Biochemist: The target is a DUF7718 domain-containing protein from Bacteria candidate phyla, possibly just one domain of it: MAEKRYLLPVWTDTRIRHYHRTEGRRIVEFSLQLEVEVQGAWREVIRYDTAHDFAHIDRFTLPGKRRKERLELEYAEALTRAERDLKHNWYAYRERFLRGEFP

The starting nanobody, numbered sequentially like the target, is: QVQLQESGGGLVQTGGSLRLSCKASGRTSNIFVMAWSRQAPGKQREFVASIFWRDGDTYYSGSVKGRFTVSRDNAKETVYLQMNDLKPEDSAVYYCAALRVIPEDDPPGRASYWGRGTQVTVSS

Structure prediction before any mutation:
Amino acid sequence: MAEKRYLLPVWTDTRIRHYHRTEGRRIVEFSLQLEVEVQGAWREVIRYDTAHDFAHIDRFTLPGKRRKERLELEYAEALTRAERDLKHNWYAYRERFLRGEFP
Amino acid sequence: QVQLQESGGGLVQTGGSLRLSCKASGRTSNIFVMAWSRQAPGKQREFVASIFWRDGDTYYSGSVKGRFTVSRDNAKETVYLQMNDLKPEDSAVYYCAALRVIPEDDPPGRASYWGRGTQVTVSS
Repeated sequence: MAEKRYLLPVWTDTRIRHYHRTEGRRIVEFSLQLEVEVQGAWREVIRYDTAHDFAHIDRFTLPGKRRKERLELEYAEALTRAERDLKHNWYAYRERFLRGEFP
Repeated sequence: QVQLQESGGGLVQTGGSLRLSCKASGRTSNIFVMAWSRQAPGKQREFVASIFWRDGDTYYSGSVKGRFTVSRDNAKETVYLQMNDLKPEDSAVYYCAALRVIPEDDPPGRASYWGRGTQVTVSS
């Protein structure tokens, strides 16, 4: 069983918080969260994770609203999608979040 | 602990091209992302393009996608920004940044280093 935890900065005020755990070759849990620093505090923007035994996406607004959706993918596929999505779309997500919109 | 030096800026006509370079020196082993930003007078600094140091994946702001290309030469510890089809609104000081991986449970460390910038001016 192996765990990996790290922060991946994509911009000076924007980062991906990465966690995953494996058993053998199988992904058994993960969490990837895009975060933006606002007024000295890191704020959650969008999170892919496997809480509650399935993959899902949480989206957050600057004022604090939350929207959740189930992701109908096996965990390895869900992790790959999450990595690609956050790496390629962080700028757009950041801009929407800073305007008070859902990412 | 990381020093960055941009070069290649200058004056160019609308529709022209420039290539910027950013050389990194010092403790470069944990650089994760190299990025370009720009700042025009009276405006906030904005993201332009970035490249993952190890796998070479690239990301662009919408305003430059399709016109600018970021690339790297890891042996020279240098990142490049090829700017094509330049427009007057691309005029700015362009800055290079190096962004480092941070272990999640490590005390806050300096996550970013910046160059002094290079001026790009695009005339009509």

Structural biologist: Every complex here is a computed model, and every binding outcome is a prediction rather than a measurement.

Biochemist: What does V33Y+L99I do to the starting binder?

Structural biologist: It ranks far worse and is dropped. The binder's Val33 in CDR1 grazes target Pro9, while Leu99 in CDR3 lies against the target's Pro9, Val10 and Trp11 strand. With both replaced, the model cannot place the binder reliably, and this variant alone cannot say which substitution is responsible.

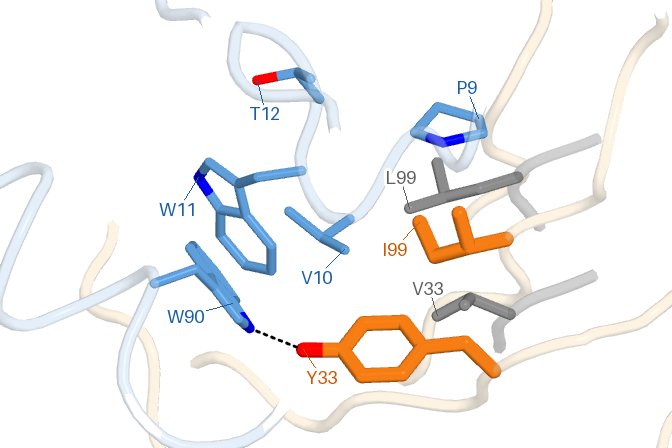
V33Y+L99I near target Pro9, Val10 and Trp11, with old side chains gray, new ones orange and target residues blue. These views use one predicted model apiece and draw its polar contacts as dashes; only those that persist from model to model count as bonds in the text.

Biochemist: What about F52V+D57A, in CDR2?

Structural biologist: The ranking is essentially unchanged, so the starting design stays. Val52 loses the contact Phe52 makes with target Lys87, while Ala57 meets target His88 where Asp57 only brushes Lys87. Nearby, binder Phe32 picks up Lys87 and Tyr59 shifts toward target Tyr91. Gains and losses may cancel.

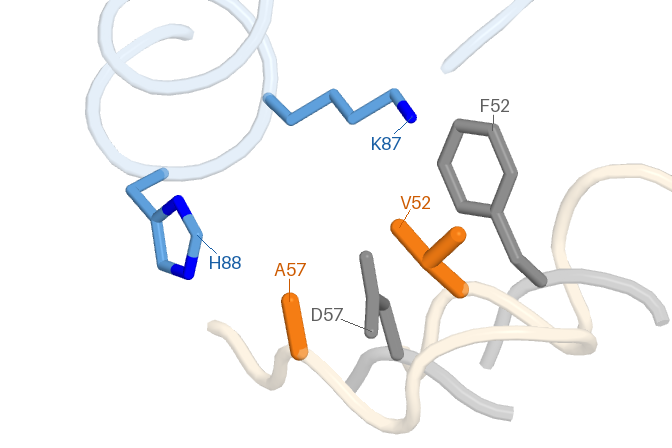
F52V+D57A beside target Lys87 and His88.

Biochemist: And shortening a CDR3 acid with E104D?

Structural biologist: It scores level with the running best and is not kept. The binder's Glu104 forms salt bridges with target Arg5 and Arg17. Asp104 loses them but still touches Arg5 and hydrogen bonds to it backbone to backbone, so those charge pairs look dispensable.

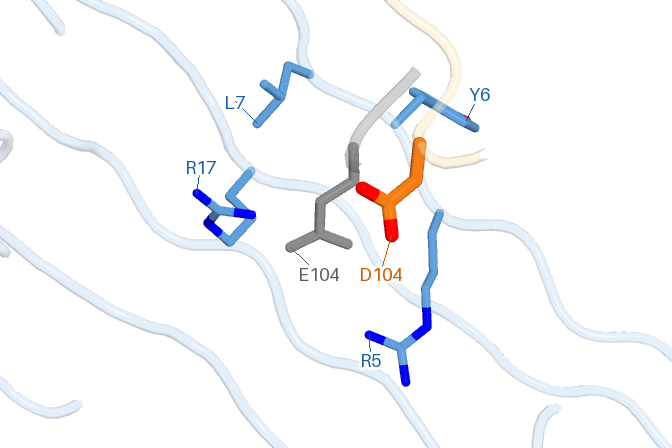
E104D with target Arg5 and Arg17.

Biochemist: What if the charge goes altogether, with E104Y?

Structural biologist: No real change in affinity is expected, and Glu104 stays. Tyr104 trades the salt bridges for contact along target Arg5, Tyr6, Leu7 and Arg17, with a hydrogen bond to Arg17. This site apparently accepts quite different chemistries.

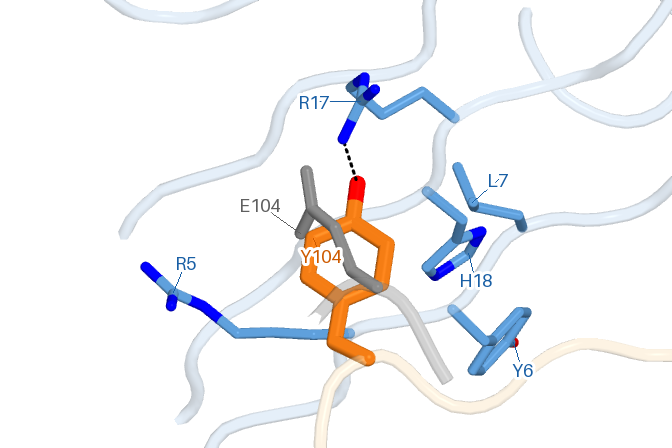
E104Y among target Arg5, Tyr6, Leu7 and Arg17.

Biochemist: How does F32W+I102F fare?

Structural biologist: It ranks about the same and is set aside. In CDR1, Trp32 keeps the contact Phe32 has with target Leu8 and adds Pro9. In CDR3, Phe102 rests on target Leu7 and hydrogen bonds to its backbone, just as Ile102 does. The extra bulk brings no evident benefit.

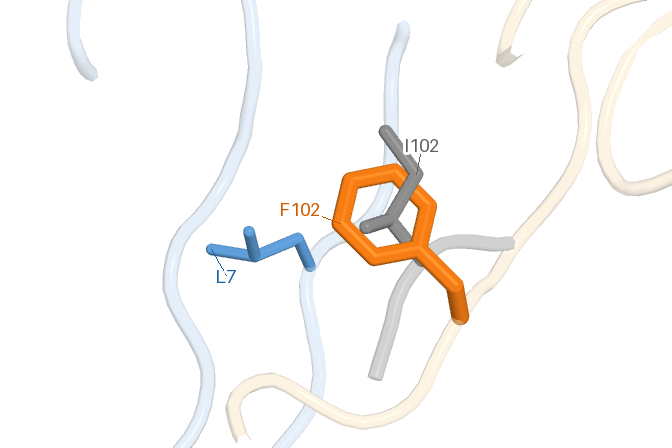
I102F next to target Leu7.

Biochemist: What comes of S112T, near the end of CDR3?

Structural biologist: This substitution is expected to help, and the variant becomes the running best. The binder's Ser112 has no lasting contact with the target, whereas Thr112 just reaches target Thr12. Binder Phe32 also gains target Pro9, while Glu104 eases away from Arg17. The added methyl might settle the loop, but such light contact hardly explains the gain.

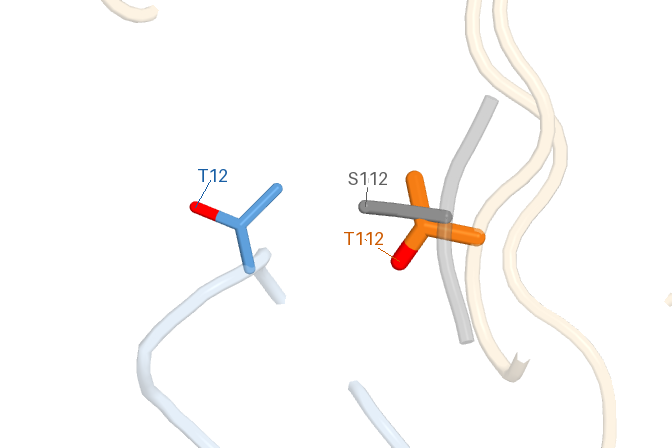
S112T near target Thr12.

Biochemist: With Thr112 in place, what does P103Y do?

Structural biologist: It neither helps nor hurts the ranking, so Pro103 stays. Like proline, tyrosine at this CDR3 position only skims target Arg5 and Tyr6. The neighboring Glu104 loses its backbone hydrogen bond to target Arg5, at no apparent cost.

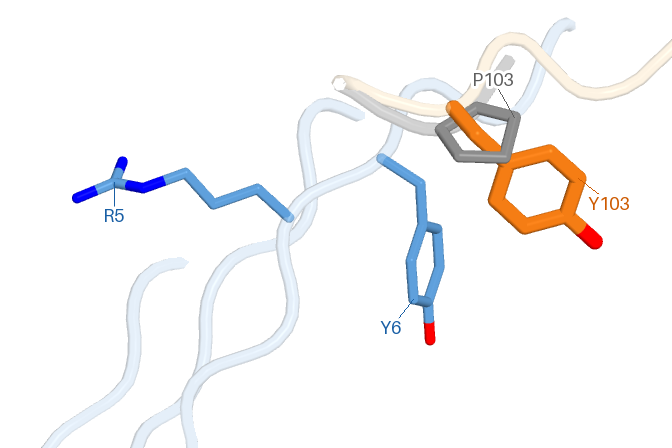
P103Y beside target Arg5 and Tyr6.

Biochemist: And two tryptophans, D55W+P103W?

Structural biologist: The pair scores below the running best and is discarded. Trp103 makes fuller contact with target Tyr6 than proline does, and binder Tyr59 gains target Trp90. In CDR2, however, Trp55 merely leans on target Lys87, where Asp55 forms a salt bridge. Losing that charge pair plausibly matters, though the substitutions are not separated here.

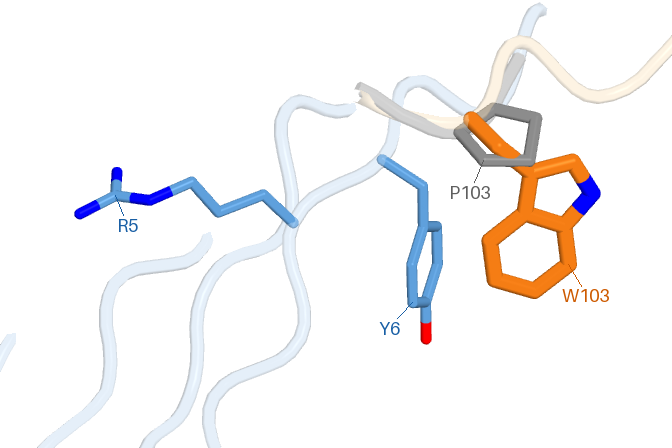
P103W beside target Arg5 and Tyr6.

Biochemist: How about I102V+D105E, both in CDR3?

Structural biologist: Together they are expected to enhance affinity, and both are carried forward. Val102 keeps the backbone hydrogen bond to target Leu7 and nestles against that residue, a contact Ile102 lacks in the Thr112 model. Neither Asp105 nor Glu105 engages the target steadily, and binder Glu104 loses its backbone bond to Arg5. Valine may fit the strand pairing better, but neither substitution can take the credit alone.

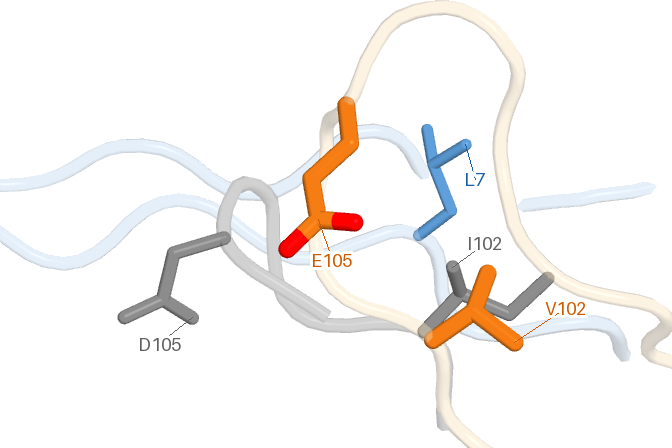
I102V+D105E with target Leu7.

Biochemist: What happens with D55Y+L99A?

Structural biologist: That variant ranks far worse and is rejected. No dependable binding arrangement emerges, so there are no new contacts to read. Tyrosine removes the charge that binder Asp55 offers target Lys87, and alanine removes most of the side chain covering target Pro9, Val10 and Trp11. Either loss could contribute.

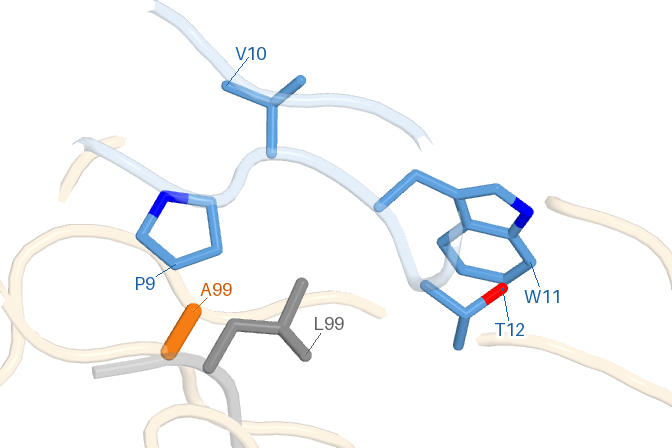
L99A facing target Pro9, Val10 and Trp11.

Biochemist: And L99I by itself?

Structural biologist: It is expected to hurt badly, so Leu99 stays. Ile99 still touches target Pro9 and Trp11 but loses Val10. Further along CDR3, Val101 leaves target Tyr6 and Leu8, and Val102 loses its backbone bond to Leu7. New contacts, including a salt bridge from binder Asp57 to target Lys87, do not compensate. Isoleucine branches closer to the backbone than leucine, which may push the loop off the target strand. This substitution could also account for the V33Y+L99I result.

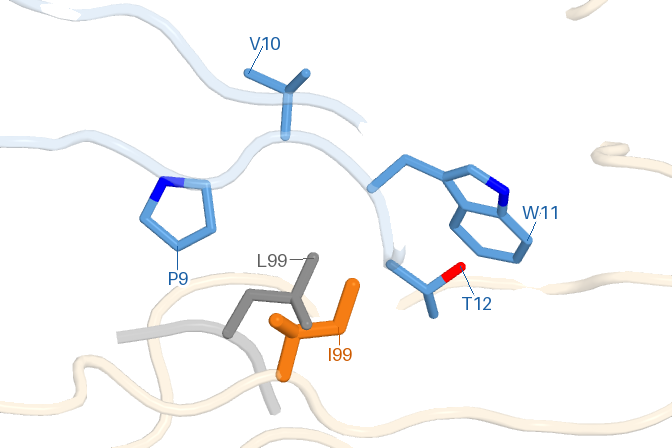
L99I facing target Pro9, Val10 and Trp11.

Biochemist: What does F32L+A35Q do in CDR1?

Structural biologist: It scores far below the running best and is not adopted. Leu32 holds target Leu8 but loses the contact Phe32 has with Pro9. Gln35 stays against target Trp11, as Ala35 does, and adds a hydrogen bond to the Val10 backbone. Yet binder Leu99 loses Trp11, Phe52 loses Val10 and Val101 loses Leu8. Glutamine may crowd this hydrophobic patch, or the missing ring may loosen it.

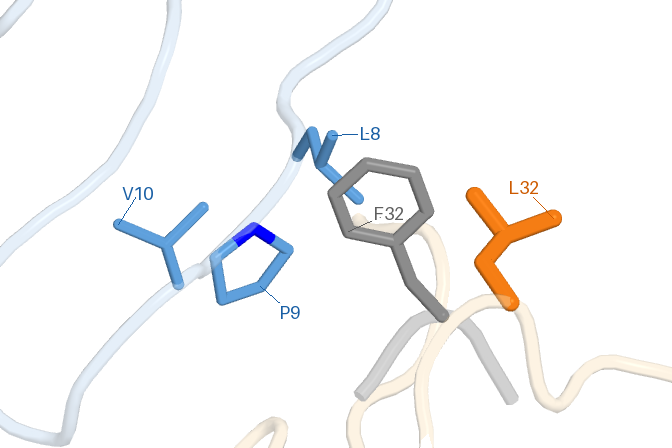
F32L near target Leu8, Pro9 and Val10.

Biochemist: What about V33R?

Structural biologist: Predicted affinity drops sharply, and the substitution is discarded. The binder's Val33 sits lightly against target Pro9 and Val10, and with arginine the model finds no convincing placement. A long, charged side chain probably cannot fit beside that nonpolar stretch.

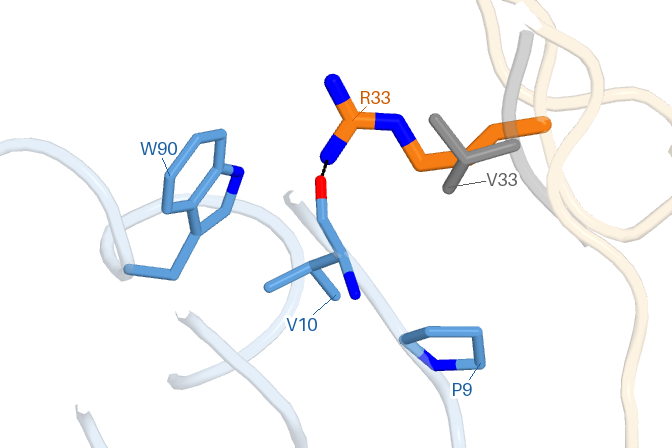
V33R near target Pro9, Val10 and Trp90.

Biochemist: And V33T+R100K?

Structural biologist: This variant ranks better and takes over as the running best. Thr33 is about the size of valine, but it hydrogen bonds to the backbone of target Pro9 and sits more firmly on Val10. In CDR3, Lys100 grazes target Leu7 and Pro9 just as Arg100 does. Binder Ser37 loses Trp11 and Leu99 loses Val10. The new hydrogen bond is an appealing explanation, though its effect is not isolated.

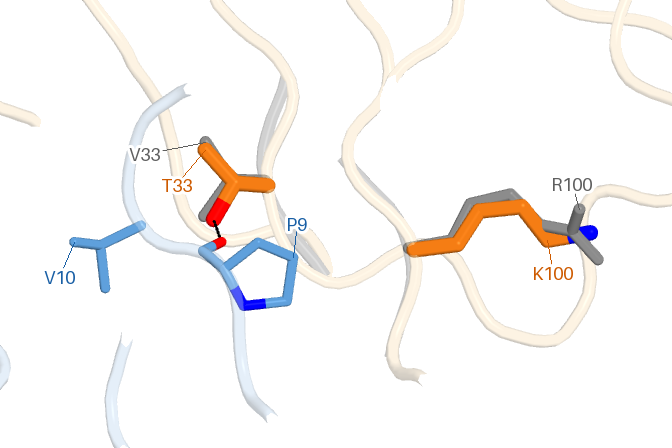
V33T+R100K with target Pro9 and Val10.

Biochemist: How does F52L compare with that?

Structural biologist: It scores above it and becomes the running best. By now binder Phe52 touches target Val10 and Lys87, while Leu52 keeps only Lys87. Binder Glu104 also loses some contact with Arg17, so the contacts do not explain the gain. Leucine may fit more comfortably while still reaching the lysine, which valine fails to do in F52V+D57A.

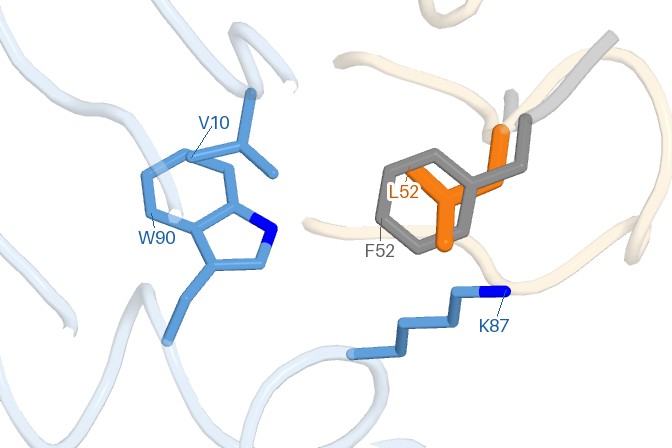
F52L among target Val10, Lys87 and Trp90.

Biochemist: What is the effect of D55S?

Structural biologist: It is expected to reduce affinity, so Asp55 stays. The binder's aspartate lies against target Lys87 and pairs with its charge, whereas the short, neutral serine makes no steady contact. Binder Glu104 regains contact with Arg17, but not enough to compensate. Every variant that replaces Asp55 ranks worse, which suggests this salt bridge matters.

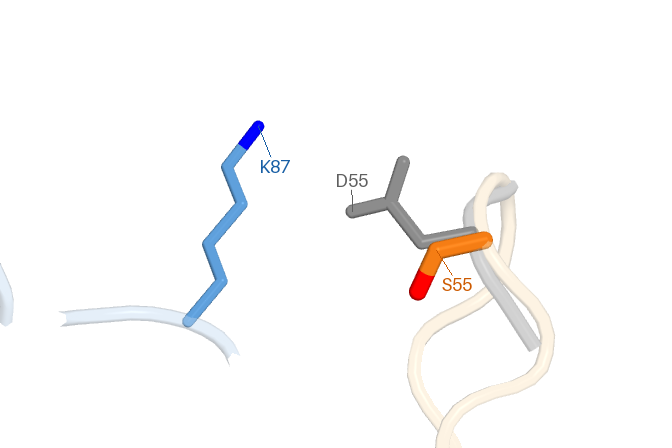
D55S beside target Lys87.

Biochemist: And F32Y?

Structural biologist: It ranks worse, and Phe32 is retained. The binder's phenylalanine touches target Leu8, Pro9 and Lys87, while tyrosine keeps only Leu8 and Pro9. Since tryptophan is tolerated in F32W+I102F, the trouble may be the hydroxyl rather than size alone.

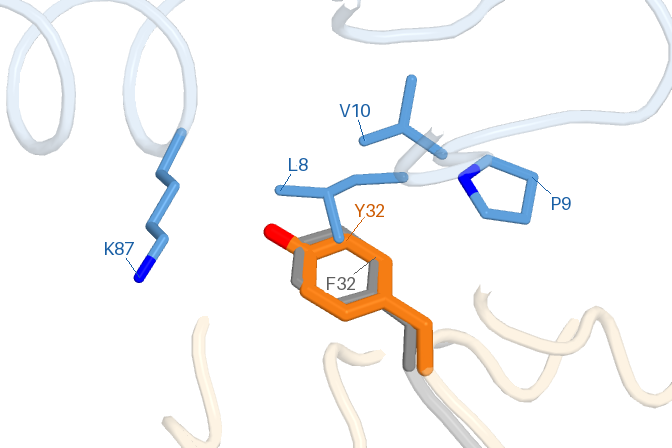
F32Y among target Leu8, Pro9 and Lys87.

Biochemist: Which design comes out best overall?

Structural biologist: The one carrying V33T+F52L+R100K+I102V+D105E+S112T, which ranks far better than the start and has a confidently predicted interface. Its sequence is: QVQLQESGGGLVQTGGSLRLSCKASGRTSNIFTMAWSRQAPGKQREFVASILWRDGDTYYSGSVKGRFTVSRDNAKETVYLQMNDLKPEDSAVYYCAALKVVPEEDPPGRATYWGRGTQVTVSS

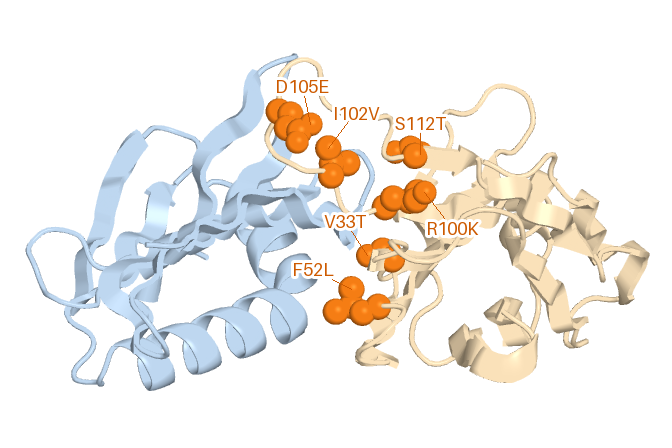
The whole final complex, with the target pale blue, the binder pale orange and side chains that differ from the start as orange spheres.

Biochemist: So what does this target want from a binder?

Structural biologist: The predictions favor a close, mostly nonpolar fit along the target strand from Tyr6 to Trp11. On the binder, that means leucine at 99 against Pro9 and Trp11, phenylalanine at 32 over Leu8 and Pro9, and a small residue at 33, where threonine can bond to the Pro9 backbone. Ala35 rests against Trp11, Val101 covers Tyr6 and Leu8, and Val102 pairs its backbone with Leu7. Threonine is favored over serine at 112, near target Thr12.

At the target's helical patch, the models favor the binder's Asp55 for its salt bridge to Lys87, with Leu52 alongside. Binder Phe47 and Tyr59 supply aromatic contact with target Trp90 and Tyr91. Binder position 104 is forgiving, despite its salt bridges.

The predictions argue against isoleucine at binder position 99, arginine at 33, tyrosine at 32 and giving up the acid at 55. They also disfavor F32L+A35Q and D55Y+L99A as pairs, and added aromatic bulk at 102 to 104 shows no advantage.